Designing a nanobody against the molybdopterin synthase sulfur carrier subunit

The target is the molybdopterin synthase sulfur carrier subunit from Gammaproteobacteria.

Target sequence: MTITILFFAQTRERLQCSQLEWPLEQSMDVRSLIETLIAQHPHWKDILHEKLLCAVNQTLVDPLHILNAGDEVAFFPPVTGG

Starting nanobody, numbered sequentially rather than by an antibody scheme: QVQLQESGGGLVQPGGSLRLSCAASGFTFRYATMGWFRQAPGKEREFVAASLGIINRTNYADSVKGRFTISTDNAKNTVYLQMNSLNSGDTAVYYCAADTDFSEYYSRPEVYDYWGQGTQVTVSS

Predicted starting complex, target first:
Amino acid sequence: MTITILFFAQTRERLQCSQLEWPLEQSMDVRSLIETLIAQHPHWKDILHEKLLCAVNQTLVDPLHILNAGDEVAFFPPVTGG
Amino acid sequence: QVQLQESGGGLVQPGGSLRLSCAASGFTFRYATMGWFRQAPGKEREFVAASLGIINRTNYADSVKGRFTISTDNAKNTVYLQMNSLNSGDTAVYYCAADTDFSEYYSRPEVYDYWGQGTQVTVSS
């Protein structure tokens, strides 16, 4: 089973990637997913280590949130009302 | 092709209610930020409310908090604005807007990529 990873706004632009299908081989949290993404894309390290927010299935989560098969995982920069 | 179509405007007495609808097509609605803005004659377009689909959150201008409610129906690709306790200061053309790239500043009109044609709301005493 897989998860869908989505990147928005400046994160999407800097990574040059809007979406990935990712195999969920074992239980992992958001923090572990980020480190796995960096291991496979070392060029992304500085971008993914910046302050990013994460939402799973349209709910804001912290880095220790456990991922499940079929989750939609979104990464984006902090939101301001202006 | 992105399209936004507002409906539900009209004439209402002070203290009355209206519900505006905005039907959307041509983009992934559930992740979009949907905004309502309004413009009274001789004034600049002002922020009313936003629904941030990516995190399922809503935000309101201070002038409408407690009176207006923004909501969405993802199955119908539709955003709503329930307007209660209307007063003459609410008279304006109301616009639906969509930010499909999730820009950071939901209250700024310039971050919204697509706009409807507007629907007139008139509160008469």

All structures and binding effects described here are computed predictions, not measurements.

1. What does Y105E do to the starting design, our first baseline, in which Tyr105 of the binder's CDR3 loop rests against target Gly82? The replacement is predicted to be harmless, but it brings no gain and is not kept. Glu105 makes no lasting contact with the target, which suggests that the ring's contact with glycine contributes little.

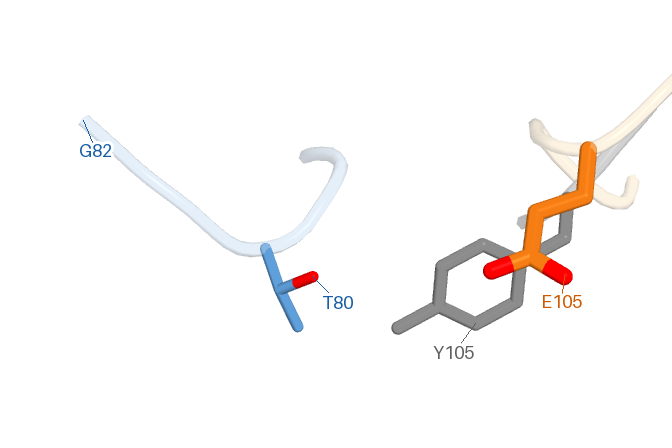
Y105E near target Thr80 and Gly82, with the old side chain in gray, the new one in orange and target residues in blue. Here and below, any dashes link polar atoms that lie close in one sampled model; the text goes by what most predictions agree on, which may be fewer bonds.

2. In CDR1, Arg30 forms a salt bridge with target Glu72 and a hydrogen bond from its backbone to target Gln58, so how does R30L fare? This variant is predicted to be harmful, and arginine stays. Leu30 lies against Gln58 but makes neither polar interaction. Binder Tyr31 gains contacts with target Gln58, Ala74 and Phe76, while CDR2 loses some of its own with Gln58, Phe8 and Phe76. The charge pair probably helps hold both loops in position.

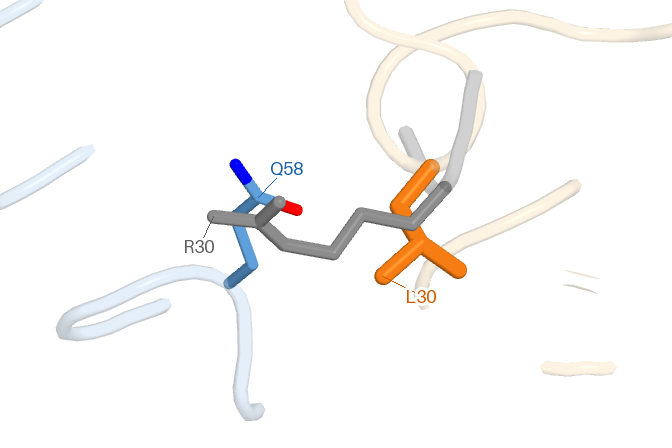
R30L beside target Gln58, with the old binder laid onto the new pose.

3. Asp101 in CDR3 pairs with target Arg12 but also sits near the negative charge of target Glu13, so what comes of D101M? It is predicted to be harmful and is set aside. Met101 leans on Arg12 and forms a backbone-to-backbone hydrogen bond with target Ala9. The lost salt bridge seems to be worth more than these contacts and the relief from repulsion together.

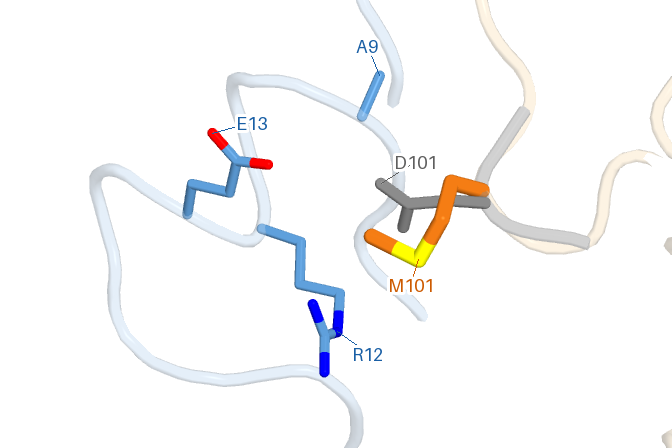
D101M with target Ala9, Arg12 and Glu13.

4. What if Y105F removes only the hydroxyl from binder Tyr105, the residue lying against target Gly82? The change is predicted to be harmless, and the baseline stands. Phe105 just grazes target Thr80, Gly81 and Gly82, so the hydroxyl appears dispensable in this setting.

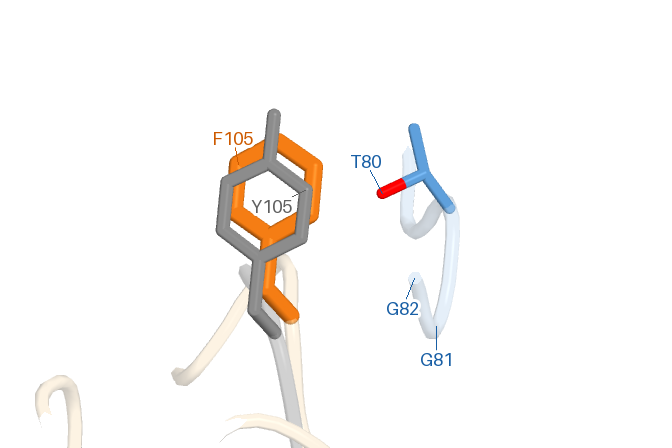
Y105F with target Thr80, Gly81 and Gly82.

5. How does S107T affect the design, given that Ser107 in CDR3 hydrogen-bonds to the backbone of target Gly81 through both its backbone and its side chain? Predicted to be harmless, it offers no advantage and is not adopted. Thr107 loses those bonds and only brushes target Gly82, while binder Asp101 gains a backbone bond with target Ala9. Either the changes offset each other or bonds to the target's glycine-rich tail matter little.

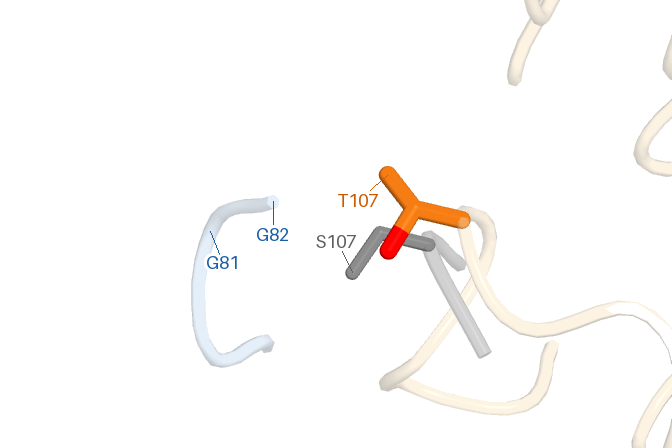
S107T with target Gly81 and Gly82.

6. Gly53 in CDR2 bonds to target Gln58 through its backbone, so what happens when G53L gives it a side chain? The variant is predicted to be harmless, leaving the baseline as it is. Leu53 keeps the bond and adds no contact, while binder Ile54 loses touch with target Phe76. There seems to be room for a side chain here, though leucine earns nothing from it.

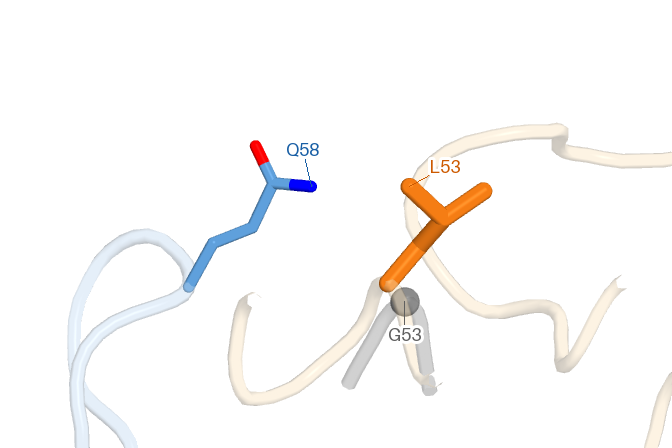
G53L beside target Gln58.

7. What about G53H, which puts an imidazole ring at that same position, with its backbone bond to target Gln58? This replacement is predicted to be helpful and becomes part of the baseline. His53 makes the same bond, and in CDR3 Asp101 gains a backbone bond with target Ala9. Histidine may influence how the loops settle, but the contacts do not fully explain the gain, since the Ala9 bond also appears with S107T to no net benefit.

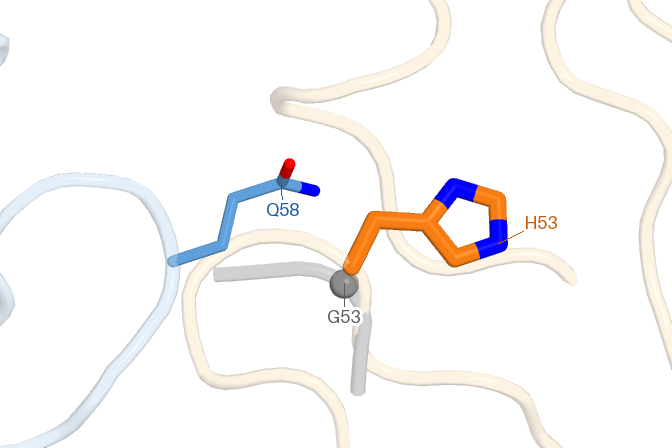
G53H beside target Gln58.

8. With His53 in the binder and Tyr105 still against target Gly82, what does Y105F do? Here it is predicted to be harmful, and it is dropped. Phe105 has no stable contact, and the binder shifts on the target. Binder Arg30 loses its salt bridge to Glu72 and its hydrogen bond to Gln58, while Tyr31 leaves target Leu6 for Gln58 and Ala74. Why a hydroxyl should matter this much is unclear, but the same replacement can evidently behave differently on different baselines.

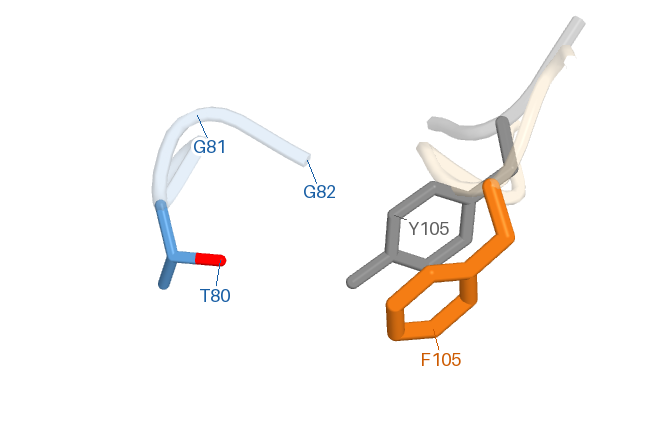
Y105F with target Thr80, Gly81 and Gly82.

9. Binder Ser107 now only skims target Gly81 and Gly82, so what is the effect of the much larger ring introduced by S107Y? The effect is predicted to be harmful, and serine remains. Tyr107 finds no steady partner. Binder Glu104 gains a hydrogen bond to the backbone of target Thr80, but Asp101 loses its backbone bond with target Ala9. The added bulk may disturb CDR3 without supplying any packing in return.

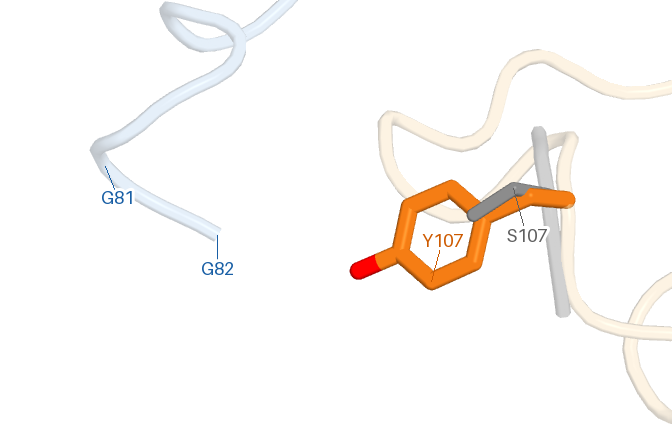
S107Y with target Gly81 and Gly82.

10. What follows from E104N, which shortens and neutralizes a CDR3 residue that rests on target Val79 and shares a backbone hydrogen bond with target Gly81? The variant is predicted to be harmful and is discarded. Asn104 trades those contacts for a hydrogen bond to the backbone of target Pro78. CDR1 also rearranges as in variant 8, losing the salt bridge to Glu72. Asparagine may be too short to bond with this stretch while also lying against Val79.

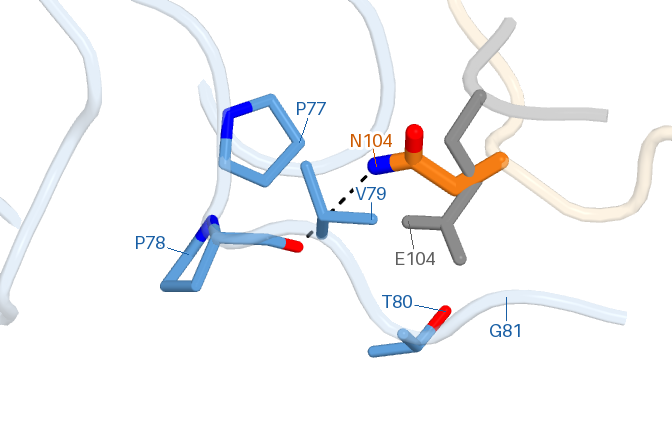
E104N with target Pro77, Pro78, Val79, Thr80 and Gly81.

11. Phe102 in CDR3 nestles among target Phe8, Phe76 and Val79, so how does the extra hydroxyl of F102Y play out? It is predicted to be harmful, and phenylalanine is retained. Tyr102 keeps that packing, reaches target Pro77 and hydrogen-bonds to the backbones of Pro77 and Val79, while binder Asp101 loses its backbone bond with Ala9. More contacts need not mean a better design: fitting a polar group into this nonpolar patch may cost more than the new bonds repay.

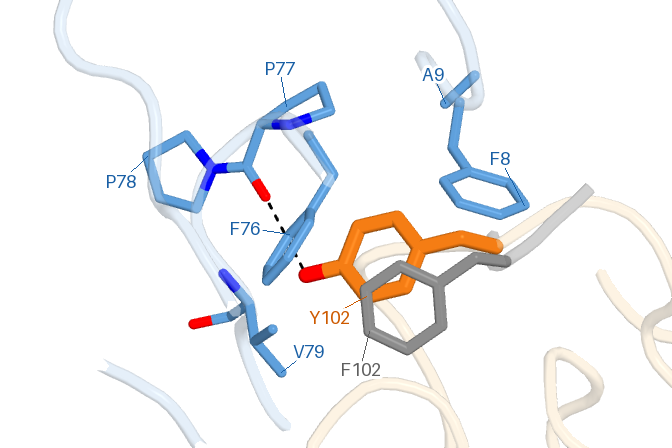
F102Y with target Phe8, Ala9, Phe76, Pro77, Pro78 and Val79.

12. What happens when E104W puts a large aromatic group in place of binder Glu104, which contacts target Val79 and the backbone of Gly81? The replacement is predicted to be harmless, but no better than the baseline, and is not carried forward. Trp104 spreads over the target's Leu53, Phe76, Pro78 and Val79 and bonds to the Pro77 backbone. Meanwhile binder Phe102 loses Val79 and Asp101 loses its backbone bond with Ala9, so tryptophan's gains seem to come at its neighbors' expense.

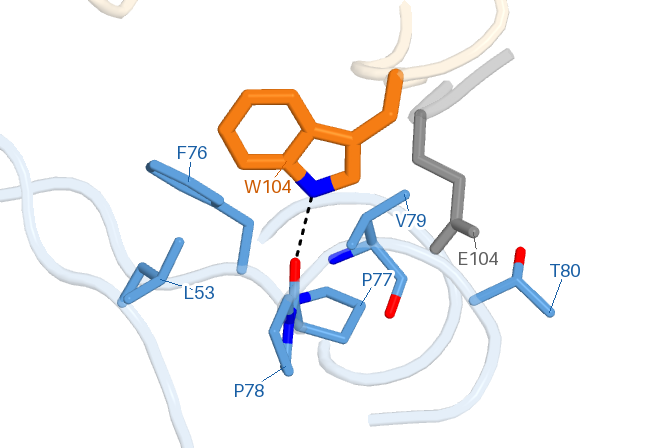
E104W with target Leu53, Phe76, Pro77, Pro78, Val79 and Thr80.

13. Ile54 in CDR2 sits against target Phe8 and Ala74, so what does the small, polar side chain of I54S do there? This variant is predicted to be severely harmful and is rejected. No reliable bound arrangement emerges, so there are no new contacts to describe. The likely reason is that isoleucine covers a central hydrophobic patch that serine cannot fill or shield from water.

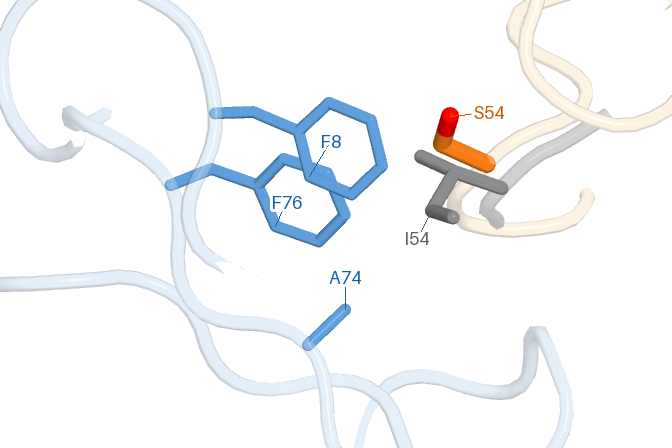
I54S with target Phe8, Ala74 and Phe76.

14. How does the design respond to D101W, given that binder Asp101 now hydrogen-bonds to target Ala9 and pairs with Arg12, close to Glu13? The change is predicted to be very harmful, so aspartate stays. The binder can no longer be placed on the target with confidence. Like methionine, tryptophan removes the charge that pairs with Arg12, and its rigid bulk probably adds crowding.

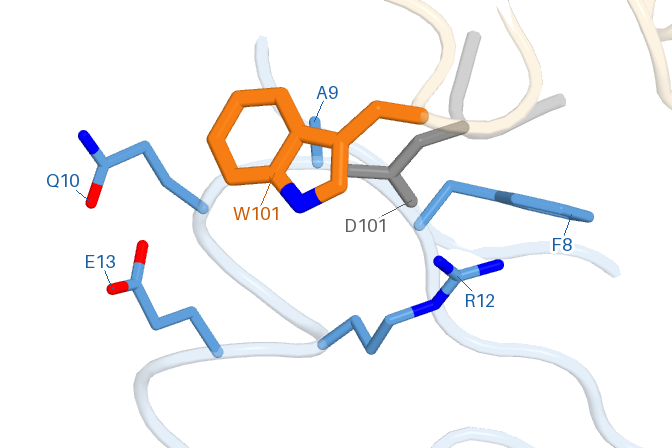
D101W with target Phe8, Ala9, Gln10, Arg12 and Glu13.

15. What if E104Q removes the charge but keeps the length of binder Glu104, with its contacts to target Val79 and Gly81? Predicted to be helpful, this replacement joins His53 in the baseline. Gln104 stays against Val79 and exchanges the Gly81 bond for hydrogen bonds to the backbones of target Pro77 and Val79. An amide can donate hydrogen bonds to backbone carbonyls, which a charged carboxylate cannot. Glutamine plausibly does this with more reach than asparagine and less disruption than tryptophan.

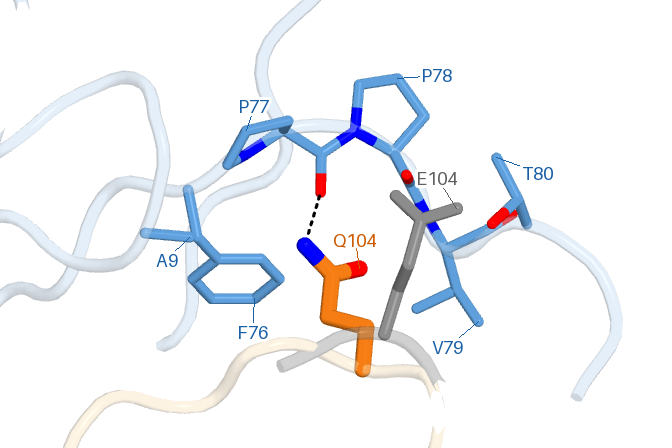
E104Q with target Ala9, Phe76, Pro77, Pro78, Val79 and Thr80.

16. Ile55 in CDR2 fits against target Leu60 and Phe76, so what results when I55L moves the side chain's branch point? The result is predicted to be strongly harmful, and the baseline keeps isoleucine. Leu55 touches target Val79 instead of its former partners. Binder Arg30 loses its salt bridge to Glu72 and Tyr31 loses Leu6, with both now lying against target Gln58. The site appears to need isoleucine's shape as well as its hydrophobicity.

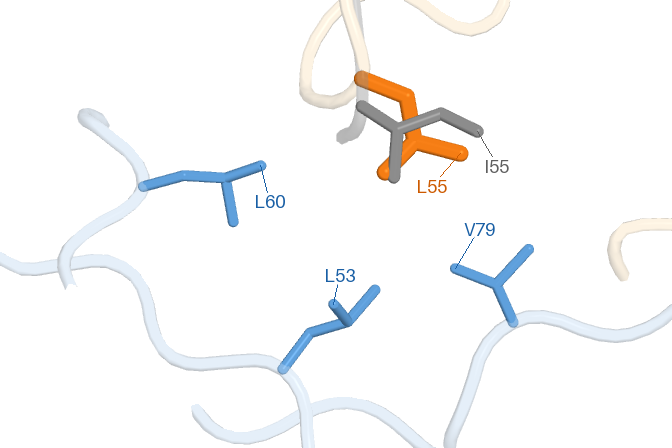
I55L with target Leu53, Leu60 and Val79, the old binder laid onto the new pose.

17. What does Y105Q do when binder Tyr105 makes only glancing contact with target Thr80 and Gly81? It is predicted to be helpful and is kept. Gln105 has no persistent target contact, but binder Ile54 gains packing with target Ala74, as does Gln104 with Phe76, while Ser107 loses a hydrogen bond to the Gly82 backbone. The benefit looks indirect, perhaps because the loops settle more closely onto the hydrophobic patch. Removing the ring may not be enough in itself, since Y105E makes no difference on the starting baseline.

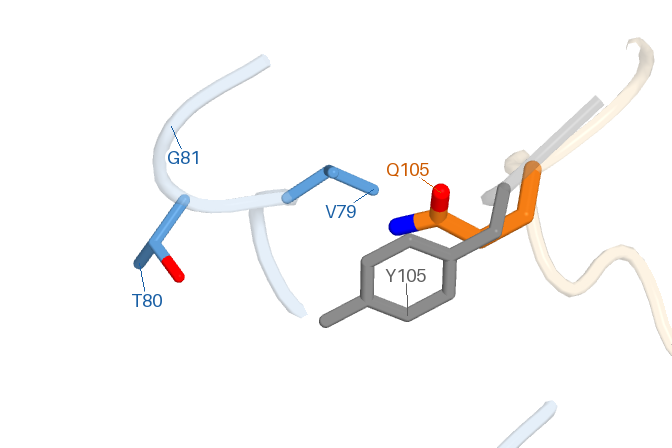
Y105Q with target Val79, Thr80 and Gly81.

The best design overall is variant 17, which carries G53H, E104Q and Y105Q. It is predicted to be far better than the starting nanobody, and its interface is modelled with confidence.

Final sequence: QVQLQESGGGLVQPGGSLRLSCAASGFTFRYATMGWFRQAPGKEREFVAASLHIINRTNYADSVKGRFTISTDNAKNTVYLQMNSLNSGDTAVYYCAADTDFSQQYSRPEVYDYWGQGTQVTVSS

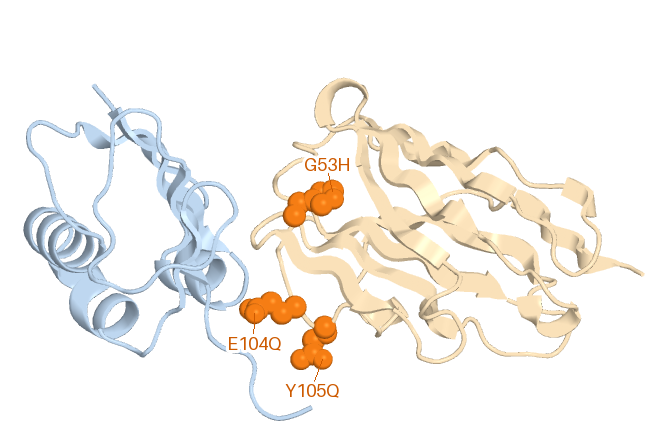
The whole final complex, with the target in pale blue, the binder in pale orange and the side chains that differ from the start as orange spheres.

The predictions favor a binder that covers the target's hydrophobic strand residues with closely fitting side chains. Binder Ile54 lies on Phe8, Ala74 and Phe76, Ile55 on Leu60 and Phe76, Phe102 on Phe8 and Phe76, and Tyr31 on Leu6 and Phe8. Around this patch they favor complementary charges, with binder Arg30 facing target Glu72 and binder Asp101 facing target Arg12, despite the nearby Glu13.

They also favor glutamine at binder position 104, where it touches target Phe76 and Val79 and bonds to the Pro77 backbone. Histidine at 53 and glutamine at 105 are preferred too, apparently for indirect reasons. The binder changes to avoid are removing the charge at 30 or 101, placing a small polar residue at 54, altering the branching at 55, adding a hydroxyl at 102, shortening 104, putting a bulky ring at 107 and, alongside His53, using phenylalanine at 105.